# Reading the interface of a Cas2 minibinder

The target is CRISPR-associated endoribonuclease Cas2 from a Saprospiraceae bacterium.

Target sequence: MYYLIAYDISNDKTRRLAVKLCKKAGLTRVQRSLFMGAAPVPKIQDIRNELSPLLDPKTDSLTIQPLDKAAYQRLSFTGKKWSKKDIAREHDIIFI

Starting binder sequence: GIEYVLSIYVPLPDGKILVFLIFQEADPKVRDRLLTVGVFDTRAEAERAAEEAAREYLRRLAQ

Co-folded model of the target and the binder:
Amino acid sequence: MYYLIAYDISNDKTRRLAVKLCKKAGLTRVQRSLFMGAAPVPKIQDIRNELSPLLDPKTDSLTIQPLDKAAYQRLSFTGKKWSKKDIAREHDIIFI
Amino acid sequence: GIEYVLSIYVPLPDGKILVFLIFQEADPKVRDRLLTVGVFDTRAEAERAAEEAAREYLRRLAQ
């Protein structure tokens, strides 16, 4: 099962925990608040269970979107600037 | 301040498209902001909605 995880977390320690948990699940960081890839359901549940009680319900959010392989391959991103790891052109979007 | 906006288009099983935006702050210590724009029937609708939502958000910040 593929997943896209995006978050908006106000607390610095909680945000660092989100990074650690997403990396531990084997997800790829495509932007500093955006992770995606294949992961086991138990690892995704760990992310949800550990982060949810730490979120500020007024200002924070955590999106965990399950995707089948076809949907994952058709994910699309647009923006002014982002480079997937070794890409030097900062003005383009990387299609996955 | 905001240094760029990333639009994310997520295909859903029913053929619709979920759209959200990430507003990245120039200072890496300042959190990014995430806006869920909505679900749309077509890519063209999704793109228009994303652009409108981004302009609206940035316009409100200028106030």

Every structure and binding effect described here is computed rather than measured.

## The binder loop beside target Asp8

Is binding gained or reduced with R31T? Sharply reduced, the prediction says, relative to the reference, meaning the best design so far (here, the start). Binder Arg31 forms salt bridges with target Asp8 and Asp60, and hydrogen bonds with Ser10 and the Thr59 backbone. Short, uncharged threonine offers only a hydrogen bond to target Arg15, so the lost charge pairing is the likely cost.

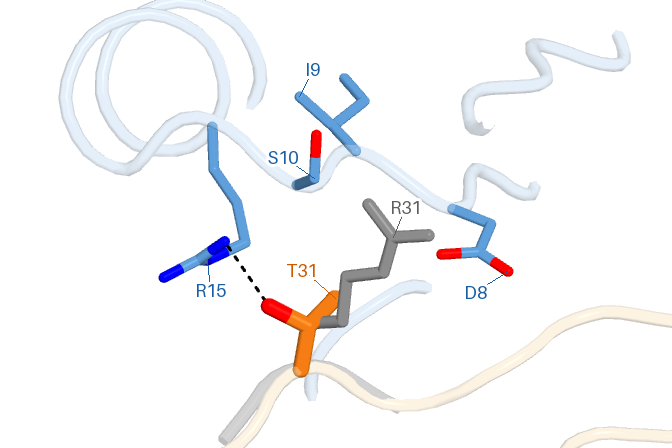
R31T near target Asp8, Ile9, Ser10 and Arg15, with the old side chain overlaid in gray, the new one in orange and target residues in blue. The close-ups each come from a single predicted structure, whose polar contacts are dashed; some don't hold up in repeat predictions, and the text doesn't count them.

Is L6I+R31N a gain, a loss or neutral for binding? A large predicted loss. Binder Asn31 hydrogen-bonds to the backbone of target Ile9 but cannot replace the salt bridges. On the binder's first strand, Ile6 retains leucine's contact with target Gln31 and loses Phe77. The missing arginine is the stronger suspect, though either mutation may contribute.

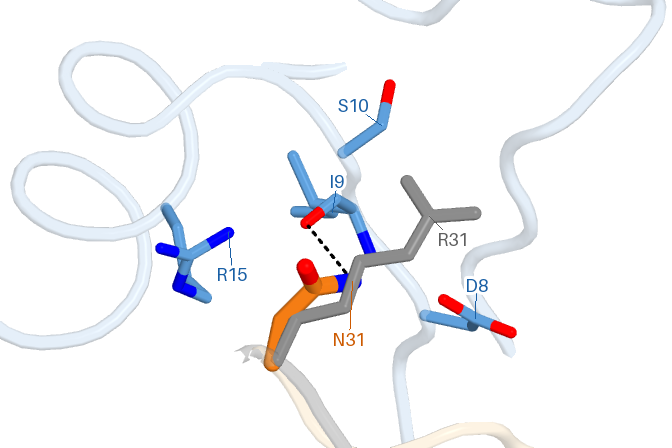
R31N, overlaid beside target Asp8, Ile9, Ser10 and Arg15.

## The binder's strands and their neighbours

How does V10I+Q24E rate as a change to binding? Most likely neutral, as modelled, so it is not adopted. On the binder's first strand, the larger Ile10 reaches target Leu4 and Gln65 as well as Leu75. On the second, Glu24 gives up glutamine's hydrogen bond to target Gln31 and most contact with Arg32. These effects may cancel, or both may be small.

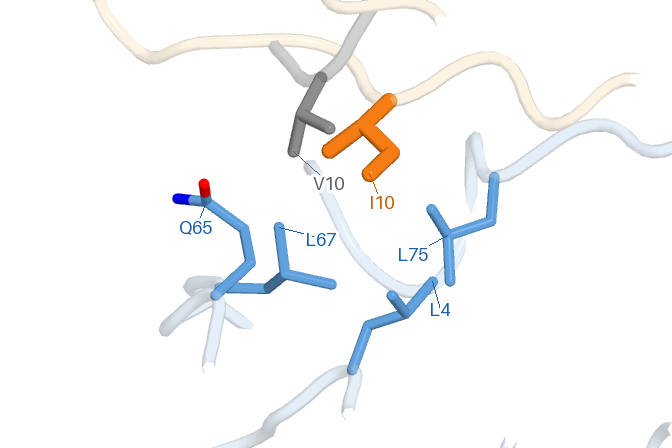
V10I among target Leu4, Gln65, Leu67 and Leu75.

Where does I22V+R31M stand relative to the reference? Far behind in predicted binding. Binder Ile22, on the second strand, rests against target Gln31 and Leu34, whereas the smaller valine finds no steady contact. Binder Met31 still lies along target Ile9, Ser10 and Arg15, but without arginine's polar bonds. This suggests that length cannot replace charge, although Val22 may share the blame.

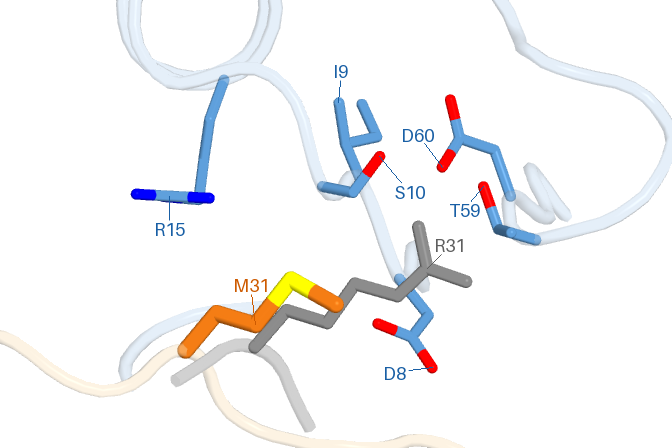
R31M with target Asp8, Ile9, Ser10, Arg15 and Asp60.

How does R43M stack up against the reference? Roughly level in computed binding, and the reference stays. Arg43, on the binder's helix, hydrogen-bonds to target Ser76, which methionine only grazes. That bond appears to contribute little.

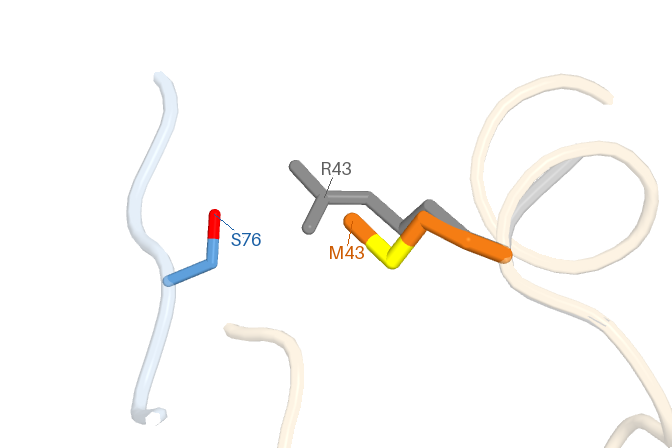
R43M, overlaid beside target Ser76.

What is the call on I8N: keep, cut or indifferent? Keep; predicted binding improves, and this becomes the reference. On the binder's first strand, Ile8 sits against target Leu34 and Phe77. Asparagine retains the Phe77 contact and hydrogen-bonds to target Gln31, which gives up its bonds to binder Gln24 and Asp32. Meanwhile, binder Phe20 settles against target Leu34, and binder Lys29 gains a backbone hydrogen bond with target Arg15. The benefit may come from this whole rearrangement.

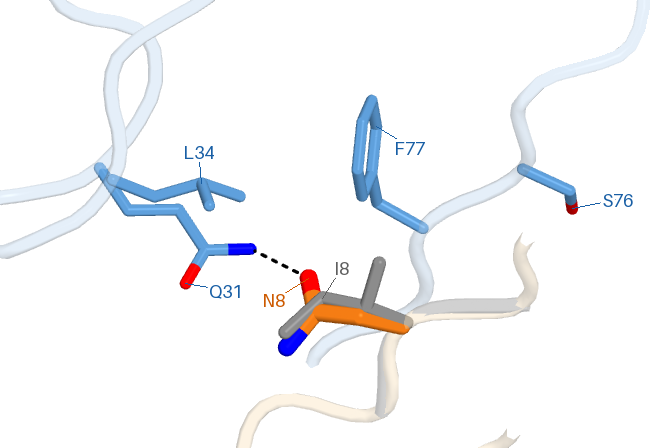
I8N, overlaid near target Gln31, Leu34, Ser76 and Phe77.

Does N8L increase binding or reduce it? It is predicted to reduce it greatly, so binder Asn8 stays. Leucine makes hydrophobic contact with target Leu4, Leu34 and Phe77, but its side chain cannot hydrogen-bond to Gln31. The contacts just gained by binder Phe20 and Lys29 also vanish. Since isoleucine and leucine both trail asparagine, a polar partner for target Gln31 seems worth more here than hydrophobic bulk.

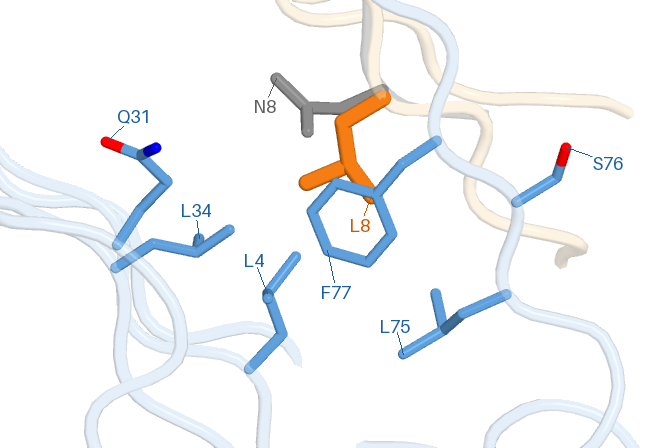
N8L among target Leu4, Gln31, Leu34 and Phe77.

Should Y4K+I22H count as a gain, a loss or neutral? A loss in modelled binding. On the binder's first strand, Lys4 contacts target Gly79, where tyrosine leans on Lys81. Binder His22 replaces a now loosely engaged isoleucine, touching target Ala6 and Ser33 and hydrogen-bonding to Gln31 and the Tyr7 backbone. However, binder Arg33 loses its close fit against target Asp8. New contacts do not guarantee improvement, and the two mutations' effects cannot be separated here.

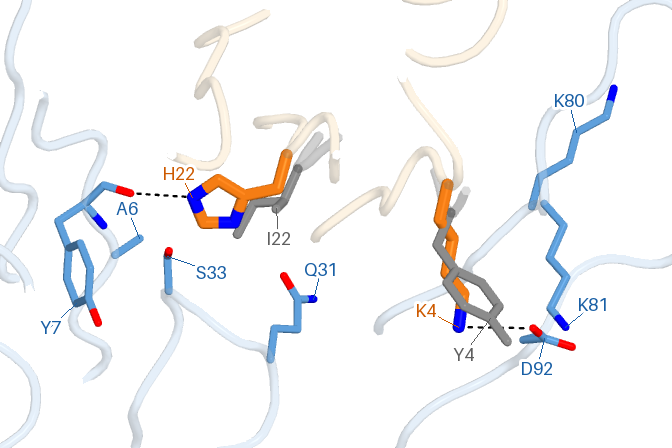
Y4K+I22H with target Ala6, Tyr7, Gln31, Ser33, Lys80 and Lys81.

## Around target Arg32 and Asp8

How should Q24D+D32N be rated? Most likely very harmful to binding, by prediction. Binder Asp24 gains a salt bridge to target Arg32 and a hydrogen bond to Gln31. In the binder loop, however, neutral Asn32 loses aspartate's salt bridge to target Arg32 and hydrogen bond to Ser33. The backbone bond between binder Lys29 and target Arg15 goes too. An acid on the strand apparently cannot stand in for one in the loop.

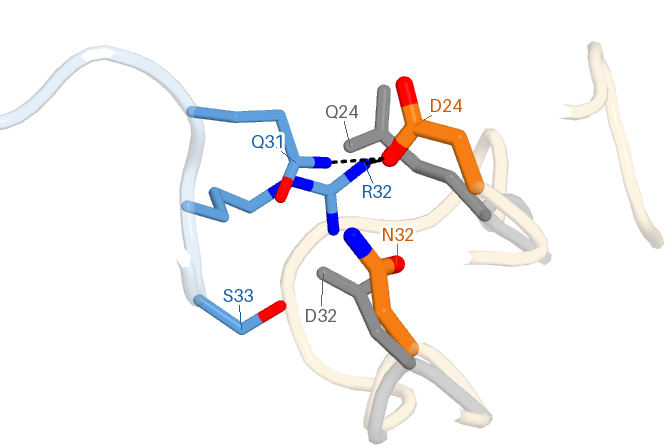
Q24D+D32N beside target Gln31, Arg32 and Ser33.

Where does R31A+L58M fall relative to the reference? Far behind it in computed binding. Alanine strips binder position 31 of its salt bridges and its hydrogen bonds to target Thr59. On the binder's helix, Met58 keeps leucine's contact with target Trp82 but loses Ile87. The result fits the earlier Arg31 replacements, leaving methionine's own effect unknown.

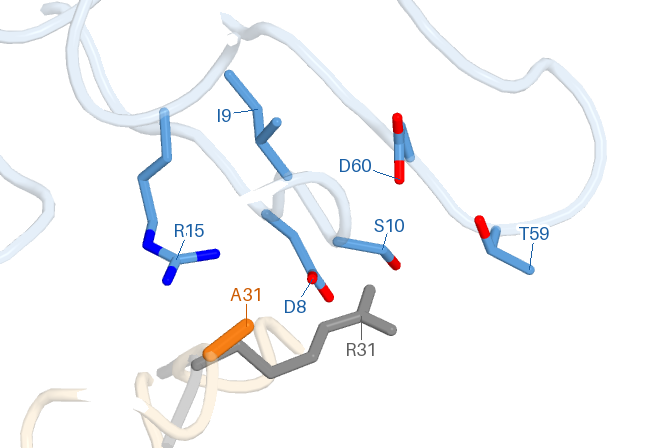
R31A near target Asp8, Ser10, Thr59 and Asp60.

How does R33L compare with the reference? Its predicted binding is much weaker. Arg33, on the binder's third strand, lies against target Asp8 and forms a salt bridge with it. Leucine has no charge and hardly reaches that aspartate, which seems to favor positive partners at both binder positions 31 and 33.

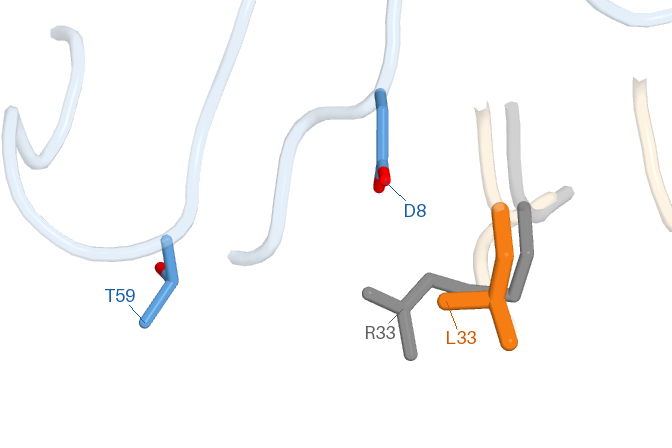
R33L beside target Asp8 and Thr59.

Keep, cut or indifferent for L34P+R59V? Cut; predicted binding worsens greatly, and no reliable bound arrangement emerges. Leu34, on the binder's third strand, nestles against target Ala6, Tyr7 and Asp8 and makes a backbone hydrogen bond with Asp8. Proline lacks an amide hydrogen and fits strands poorly, so it could disrupt this pairing. Binder Arg59, on the helix, only brushes target His91, making its replacement the less likely cause.

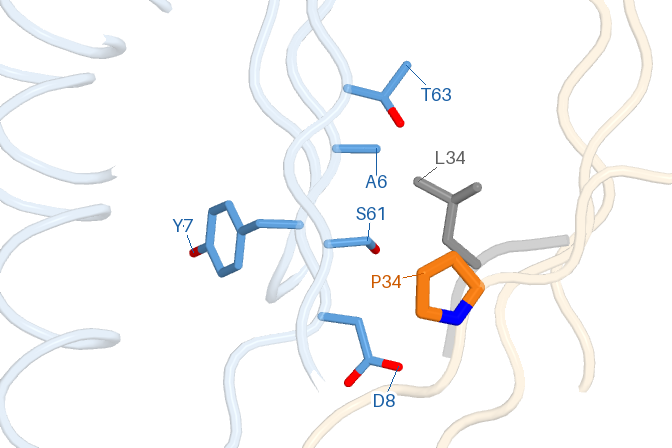
L34P with target Ala6, Tyr7, Asp8, Ser61 and Thr63.

Is binding gained or reduced with R33I? Heavily reduced, according to the prediction. Isoleucine generally suits strands, but like leucine it loses the salt bridge and nearly all contact with target Asp8. The shared outcome points to arginine's charge and reach as what matters.

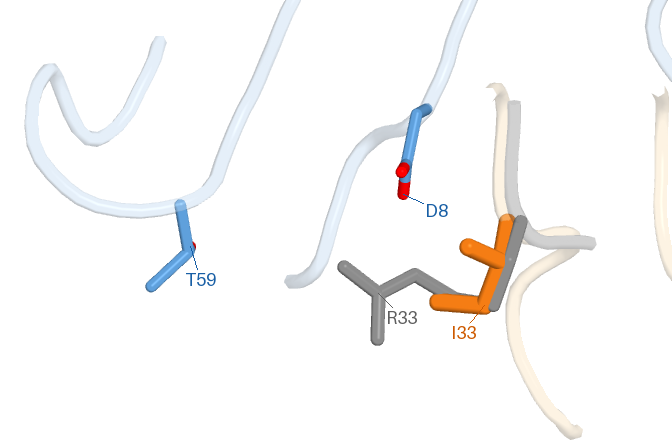
R33I beside target Asp8 and Thr59.

## The flanks of the interface

Is Y4R a gain, a loss or neutral? A predicted loss of binding. Binder Tyr4 rests on target Lys81, while arginine scarcely meets either Lys80 or Lys81. An aromatic ring can lie along lysine's carbon chain, whereas another positive charge may be repelled. That reading also fits the earlier variant containing Y4K.

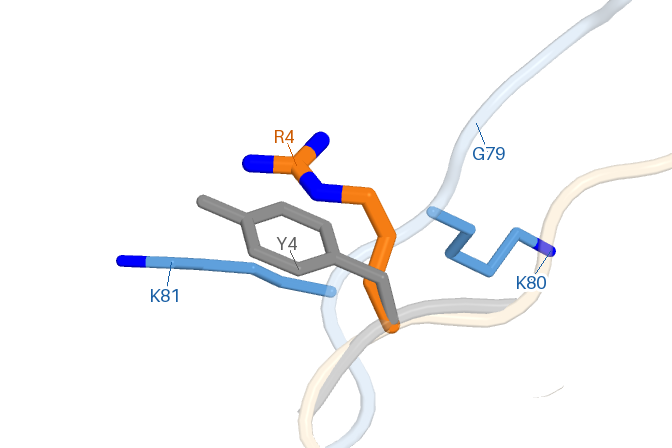
Y4R near target Gly79, Lys80 and Lys81.

How does A26E+R55E rate? Most likely beneficial to binding, as computed, and both mutations enter the reference. In the binder loop, Glu26 only skims target Arg32, just as alanine does. On the binder's helix, Glu55 loses arginine's salt bridge to target Glu90 and has no stable target contact. The contacts do not explain this gain, and neither mutation can be credited alone.

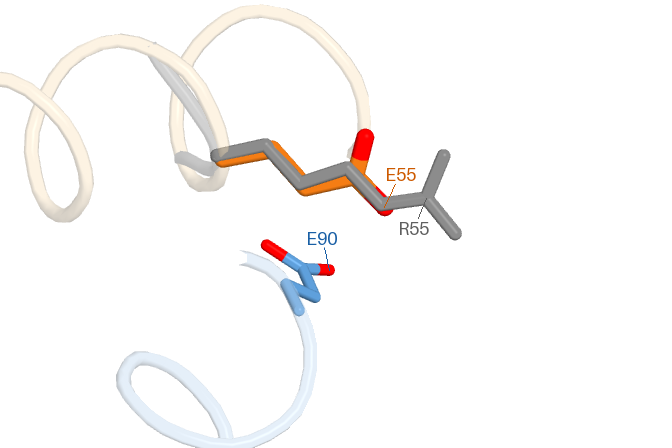
R55E with target Glu90.

## The target's Asp8 and Asp60 patch

Where does R31K+L34I stand against the reference? Far behind in predicted binding. Binder Ile34 preserves leucine's contacts, including the backbone hydrogen bond. Binder Lys31 keeps the salt bridge to target Asp8 but loses Asp60 and the Thr59 backbone, and packing also loosens at binder Tyr9, Ile22 and Arg33. Arginine's broad guanidinium group probably spans partners that lysine cannot, though L34I may contribute to the loss.

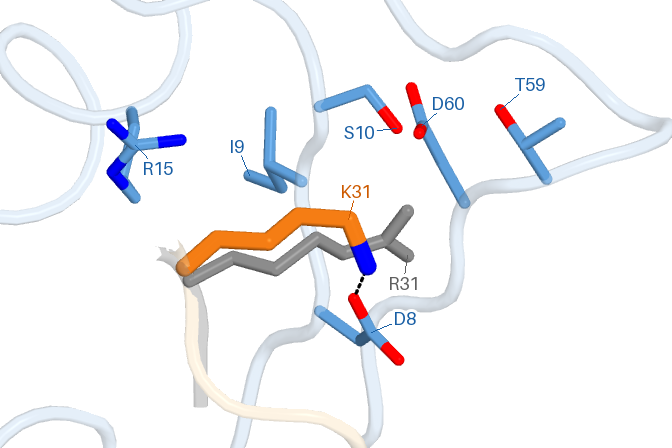
R31K with target Asp8, Ile9, Ser10, Thr59 and Asp60.

## The whole interface

The best design carries I8N+A26E+R55E. It is predicted to bind far better than the start, and its interface is modelled with confidence.

Final binder sequence: GIEYVLSNYVPLPDGKILVFLIFQEEDPKVRDRLLTVGVFDTRAEAERAAEEAAEEYLRRLAQ

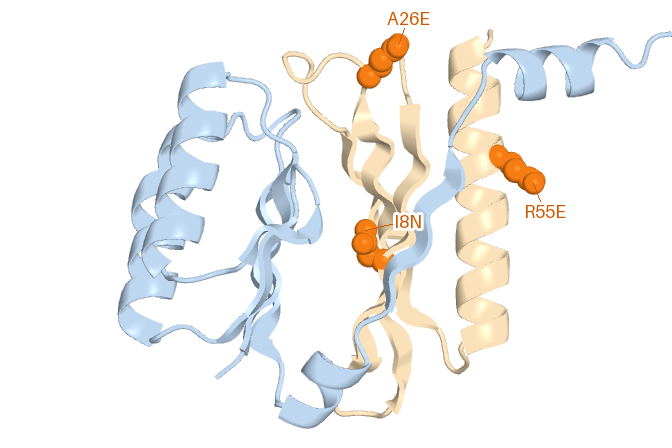
The final complex, with the target pale blue, the binder pale orange and side chains that differ from the start as orange spheres.

The predictions favor arginine at binder positions 31 and 33, both paired with target Asp8 and the former also reaching Asp60. They favor asparagine at binder position 8 as a partner for target Gln31, and tyrosine at position 4 against target Lys81. Paired mutations suggest, less firmly, keeping binder Asp32 opposite target Arg32 and a strand-compatible hydrophobic residue at position 34. Backbone hydrogen bonds from binder Glu3, Val5, Ser7 and Tyr9 to the target's Ser76–Trp82 stretch underpin the modelled interface, while binder positions 10, 24 and 43 appear more tolerant of change.

The predictions argue against replacing binder Arg31 or Arg33, placing an aliphatic side chain at position 8, adding positive charge at position 4 or, probably, putting proline at position 34. Overall, they favor well-placed charges and hydrogen bonds over simply adding contact with this target.